A phenylalanine on a loop is the landmark of this site on an iron-sulfur cluster assembly accessory protein from Clostridia. Two helices of a 68-residue minibinder gathered around its ring and extended across the neighbouring strands. All structures and binding changes here were computed by a model that assessed predicted interfaces; none was measured.

Target: MEFTFDEKAKNALNELIENSSEEYVRIKVFYGCGRPAYDLYPDFKSDEDEEVIISGIKFVVNKKDVRACNKLEIKYDKEVFNKGFYIRDLD

Starting binder: PSESQFSAAELRFARYQFGGDLDRFADWKPQKAIHDEQNRRRRLRRFLRRLLAAGFPEAAALLAQLDN

Here is the predicted structure of the unmutated complex.
């Protein structure tokens, strides 16, 4: 799993975790027609998860979803819905 | 769906994450809402189990309500 993010997104992710009681950023995958859709939020890790650490940020993804999370770009814009985060699949 | 059904922040999100495909965005929103509620219950259950383990037996009744 390869996640990329610029400095603005990195700062936003660090703040998201600092303002939370959880230590992981979860990548949630939604399946439907066409390409998967994504969300992210603070969460805890369980035995069903795969962990990666990128630039000091801990991410968790359910093991069933790892193939949908091969190459993701995490972006931040404070004027965007969903707390400013959006995710693009680069794969 | 038409653009008039969404806020400006939602239209920016749809443009950025879904390439402007409002049908995909409109389909994703209710799935996210269902998932967010399920996740809230999952996190509350974990919190109550930790309270129970920490010696707060009152958490057992709340856990039983949540599991119904």
């Amino acid at each position: 799993m390869e996640f990329t993010f610029d400095e603005k997104a990195k700062n936003a992710l660090n703040e998201l975790i600092e303002n939370s009681s959880e230590e992981y950023v979860r990548i949630k995958v939604f399946y439907g027609c066409g390409r998967p859709a994504y969300d992210l939020y603070p969460d805890f890790k369980s035995d069903e998860d795969e962990e990666v650490i990128i630039s000091g940020i801990k991410f968790v993804v359910n093991k069933k979803d790892v193939r949908a999370c091969n190459k993701l770009e995490i972006k931040y814009d404070k004027e965007v819905f969903n707390k400013g985060f959006y995710i693009r699949d680069l794969d | 769906p038409s653009e008039s059904q969404f806020s400006a922040a939602e239209l920016r999100f749809a443009r950025y994450q879904f390439g402007g495909d409002l049908d995909r965005f409109a389909d994703w929103k209710p799935q996210k809402a269902i998932h967010d509620e399920q996740n809230r219950r999952r996190r509350l259950r974990r919190f109550l189990r930790r309270l129970l383990a920490a010696g707060f037996p009152e958490a057992a009744a709340l856990l039983a309500q949540l599991d119904n």

Each mutant was compared with the parent, the best design up to that point. The first replacement, K32N, altered a lysine in the binder's second helix that touched target Phe30, formed a salt bridge with Asp39 and hydrogen-bonded to Asn82. The prediction was that, should it be made, recognition would deteriorate. Asparagine still touched Phe30 and Asp39 but lost both polar links, apparently without enough in return.

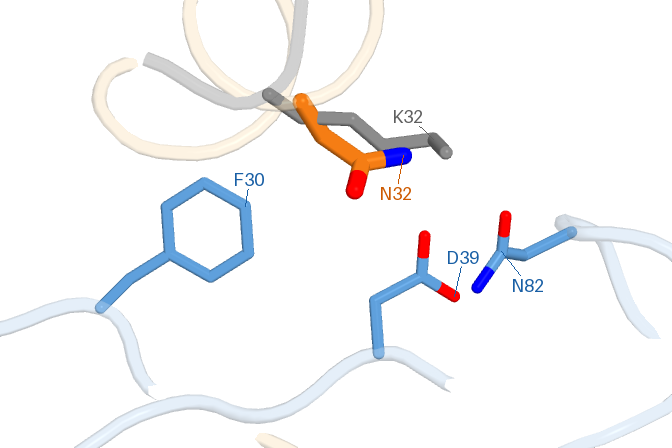
K32N beside target Phe30, Asp39 and Asn82, with the old side chain gray, the new one orange and target residues blue. These views use one predicted model apiece and draw its polar contacts as dashes; the discussion ignores those that don't recur across predictions.

Q17I changed a first-helix glutamine that hydrogen-bonded to the backbone of target Tyr38 and Ile87. The model suggested that this left affinity far lower than before. Isoleucine rested against target Tyr86 and Ile87, but its side chain cannot form hydrogen bonds, which probably left those backbone groups unsatisfied.

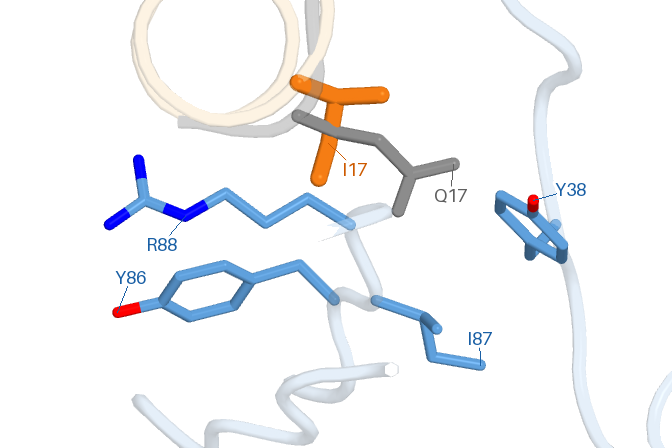
Q17I among target Tyr38, Tyr86, Ile87 and Arg88.

R42I replaced a second-helix arginine that paired with target Asp43 and touched Phe44, close to the like charge of Arg26. According to the prediction, this mutant bound worse than the parent. Isoleucine found no lasting contact, so the lost attractions seemingly outweighed any relief from repulsion.

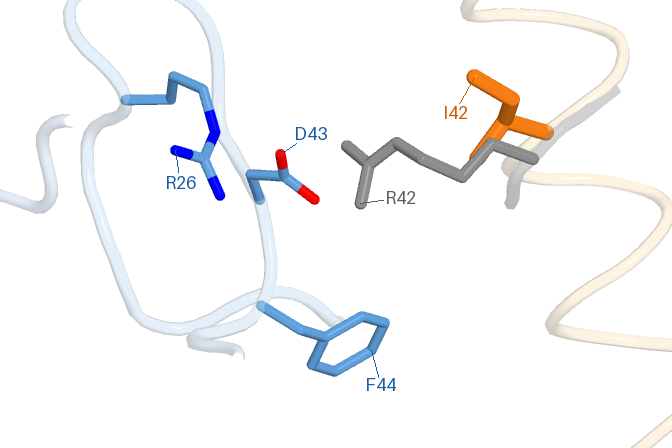
R42I near target Arg26, Asp43 and Phe44.

F25H exchanged a second-helix phenylalanine that leaned on the landmark, target Phe81. When it was introduced, computed binding was greatly weakened. Histidine held no consistent contact with the target, suggesting that a smaller, more polar ring was a poor partner for Phe81.

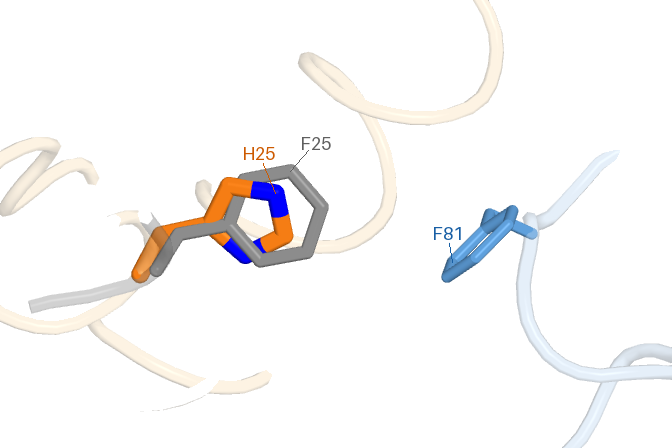
F25H beside target Phe81.

H35N altered a second-helix histidine that lay against target Lys28, Phe30 and Tyr41 and hydrogen-bonded to that tyrosine. Carrying it, the binder was expected to attach more firmly, and this mutant became the parent. Asparagine kept the hydrogen bond and the contacts with Lys28 and Phe30. Elsewhere, new hydrogen bonds joined binder Trp28 to the backbone of target Tyr38, and binder Asn39 to target Tyr41. The smaller side chain may have let the helix settle better.

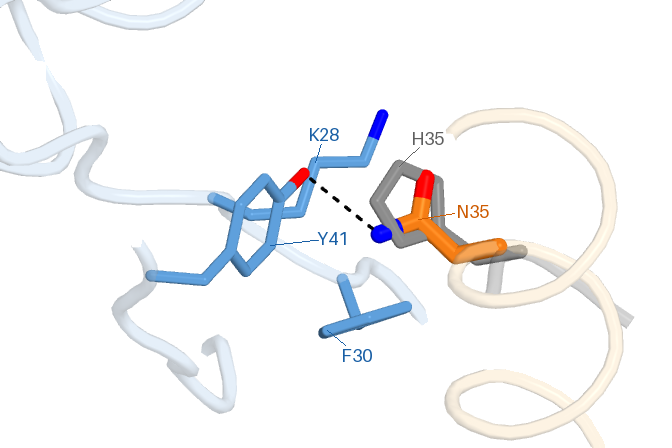
H35N among target Lys28, Phe30 and Tyr41.

R46V replaced a second-helix arginine that formed a salt bridge with target Glu22 and touched Phe44. With valine put into the binder, predicted affinity fell. The Phe44 contact survived, but the bridge went, and binder Arg50 took over from Arg42 against that ring. Valine was perhaps too small to make up for what arginine had supplied.

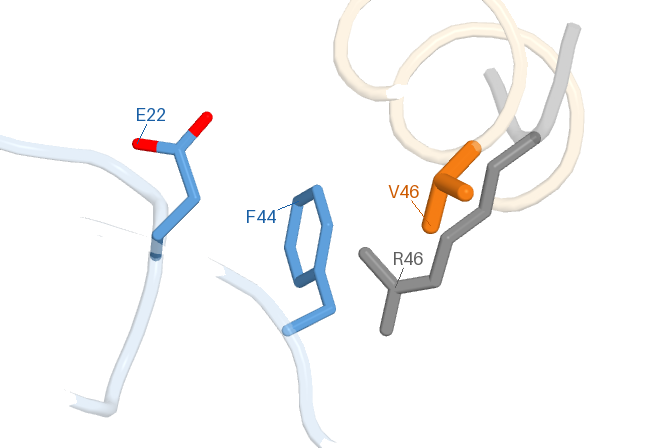
R46V near target Glu22 and Phe44.

E10D shortened a first-helix glutamate that rested on target Phe81. Were it made, recognition was predicted to deteriorate. Aspartate carried the same charge but only grazed the ring, so the reach of glutamate's extra methylene probably mattered.

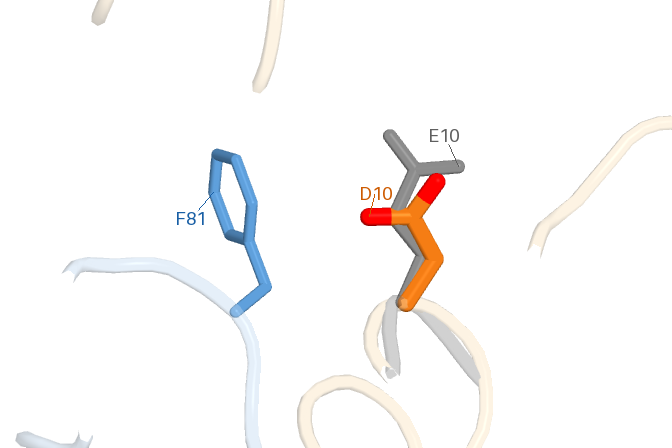
E10D beside target Phe81.

F13Q exchanged a first-helix phenylalanine nestled against target Val80, Phe81, Asn82 and Tyr86. The model put affinity higher than before, and F13Q joined H35N in the parent. Glutamine gave up Tyr86, kept the other contacts and added hydrogen bonds to the backbone of target Phe81, Asn82 and Phe85. Its amide probably satisfied polar groups that a ring could only cover. Neighbours shifted too: binder Phe25 left target Phe81, and binder Gln17 lost its bond to target Ile87.

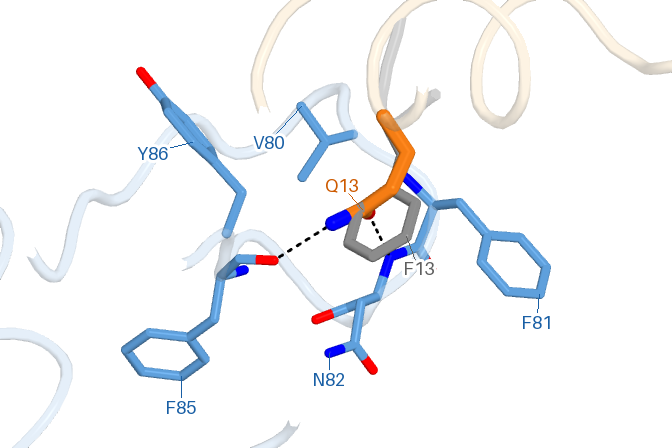
F13Q among target Val80, Phe81, Asn82, Phe85 and Tyr86.

Y16F removed the hydroxyl from a first-helix tyrosine lying against target Asp77, Val80 and Tyr86. By the prediction, the mutant bound much like the parent, which was retained. Phenylalanine made the same contacts, implying that the hydroxyl added little.

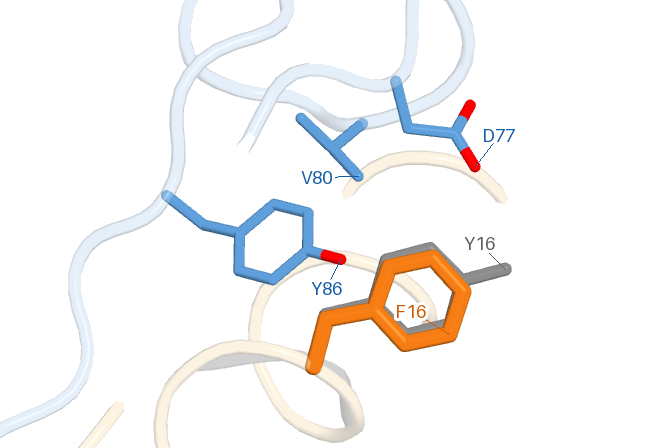
Y16F near target Asp77, Val80 and Tyr86.

N39H enlarged a second-helix asparagine that touched target Tyr41. Introduced into the parent, it left modelled binding essentially unchanged and was not kept. Histidine additionally reached target Asp43 and hydrogen-bonded to the backbone of Pro42. However, binder Arg43 lost its own bond to that backbone and binder Arg46 its bridge to target Glu22, so gains and losses may have cancelled.

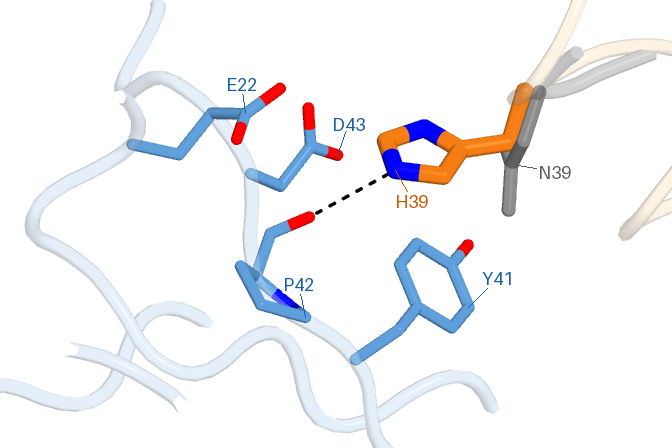
N39H among target Glu22, Tyr41, Pro42 and Asp43.

R46Y returned to the binder arginine that paired with target Glu22 and leaned on Phe44. With this replacement, the binder was expected to attach about as firmly, and the parent stood. Tyrosine lost the salt bridge but stayed against Phe44, joined by binder Arg42. Set beside valine, it suggested that a large aromatic side chain could compensate for the missing charge pair.

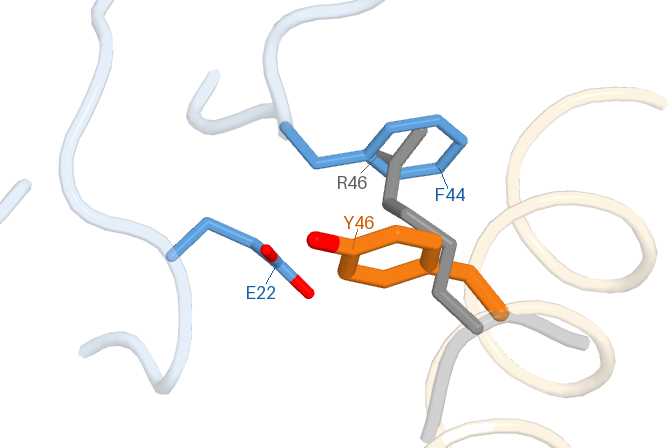
R46Y near target Glu22 and Phe44, with the old binder laid onto the new pose.

A9G stripped the methyl from a first-helix alanine that touched target Phe81 and shared a backbone-to-backbone hydrogen bond with it. Should it be made, the model indicated, recognition would suffer. Glycine preserved the bond but not the packing. The lost methyl contact, perhaps with glycine's tendency to loosen helices, was the likely cause.

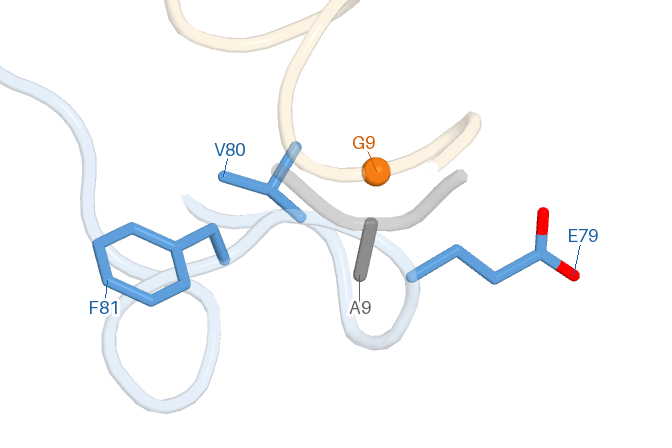
A9G beside target Glu79, Val80 and Phe81.

W28V replaced a second-helix tryptophan that spanned target Phe30, Ala37, Phe81 and Asn82 and hydrogen-bonded to the backbone of Tyr38. The model suggested a much lower affinity. Valine reached only Phe30 and Ala37, and binder Ala9 and Arg12 also lost contacts with the target loop. The broad indole appeared to tie the strand and loop parts of the interface together.

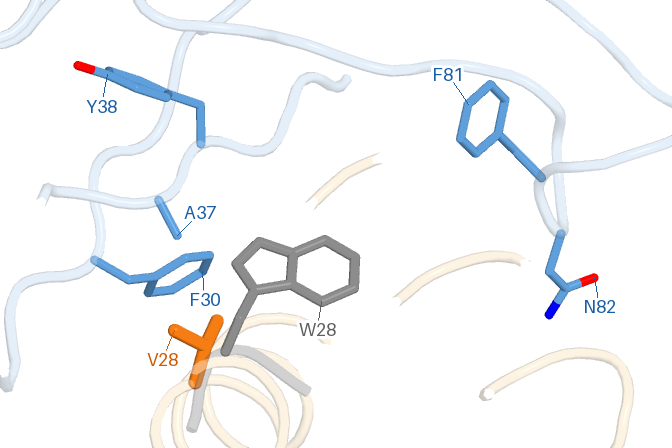
W28V among target Phe30, Ala37, Tyr38, Phe81 and Asn82.

D36E lengthened a second-helix aspartate sitting near the like charge of target Asp39. According to the prediction, this mutant bound about as well as the parent, and it was set aside. Glutamate remained close to Asp39, presumably leaving any repulsion in place.

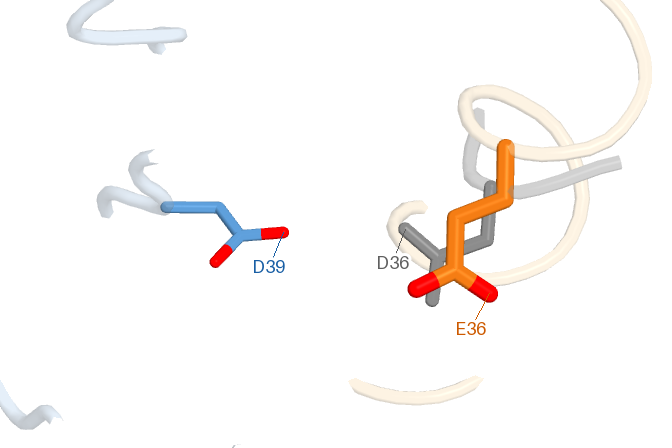
D36E beside target Asp39.

K32I revisited the binder lysine that touched target Phe30, paired with Asp39 and hydrogen-bonded to Asn82. When it was introduced, computed binding hardly changed, so lysine stayed. Isoleucine touched Phe30 and Asp39 without either polar link, just as asparagine had. Its hydrophobic surface may have compensated better, although the two mutants had different parents and the contacts alone did not explain the difference.

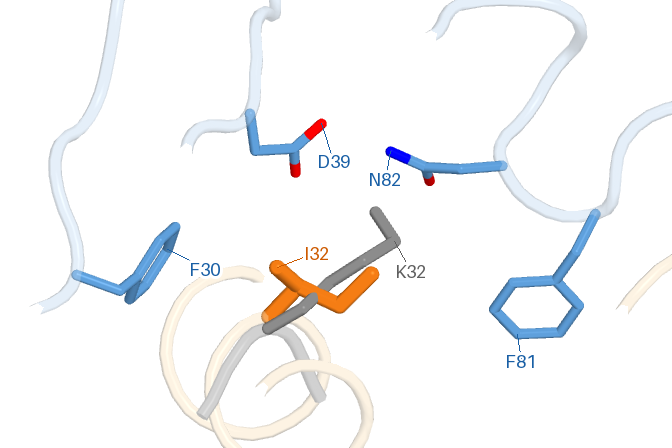
K32I among target Phe30, Asp39, Phe81 and Asn82.

E10L put a hydrophobic side chain in place of the first-helix glutamate resting on target Phe81. Carrying it, the binder was predicted to attach far less firmly. Leucine touched both target Val80 and Phe81, but binder Ala9 lost its packing and backbone bond with Phe81, while binder Arg12 and Tyr16 found new partners. The helix seemed to have shifted along the loop, at a cost greater than the local gain.

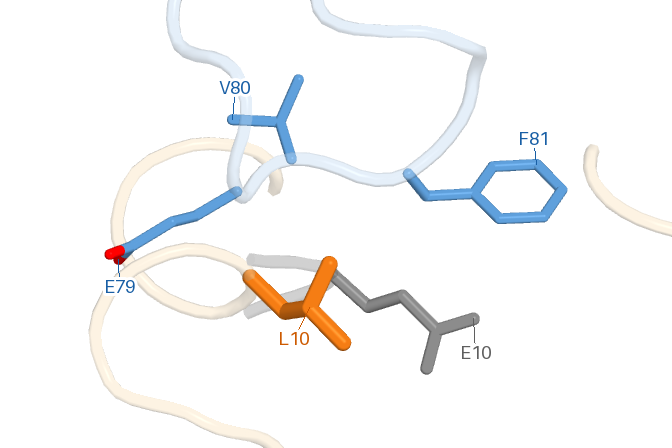
E10L beside target Glu79, Val80 and Phe81, with the old binder laid onto the new pose.

The best design overall was H35N/F13Q, which had a confidently modelled interface and was predicted to bind far better than the starting binder.

Final binder: PSESQFSAAELRQARYQFGGDLDRFADWKPQKAINDEQNRRRRLRRFLRRLLAAGFPEAAALLAQLDN

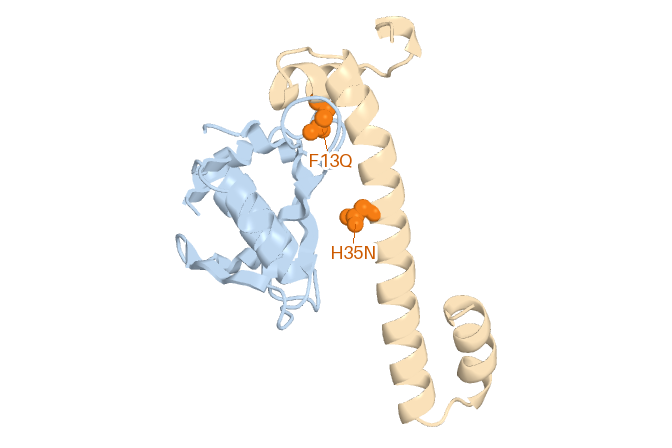
The final complex, with the target pale blue, the binder pale orange and the H35N/F13Q side chains as orange spheres.

Around the target's Phe81 loop and its adjoining strands, the predictions favored a binder that combined packing with hydrogen bonds to the target backbone. In the first helix, that meant Ala9 for its methyl, Glu10 over a shorter or hydrophobic substitute, and the amides of Gln13 and Gln17, with either tyrosine or phenylalanine at 16. In the second, it meant the large ring of Trp28, a compact Asn35 facing target Tyr41, and binder Phe25 and Arg42, though these two were tested early and had no steady contacts in the final complex.

Some salt bridges were negotiable, since isoleucine could stand in for lysine at binder position 32 and tyrosine for arginine at 46, whereas asparagine at 32 and valine at 46 lowered predicted affinity. Above all, the predictions favored avoiding replacements that removed the backbone bonding of Gln17, shrank Trp28, put a polar ring at 25 or, like leucine at 10, unseated the first helix from the target's Phe81 loop.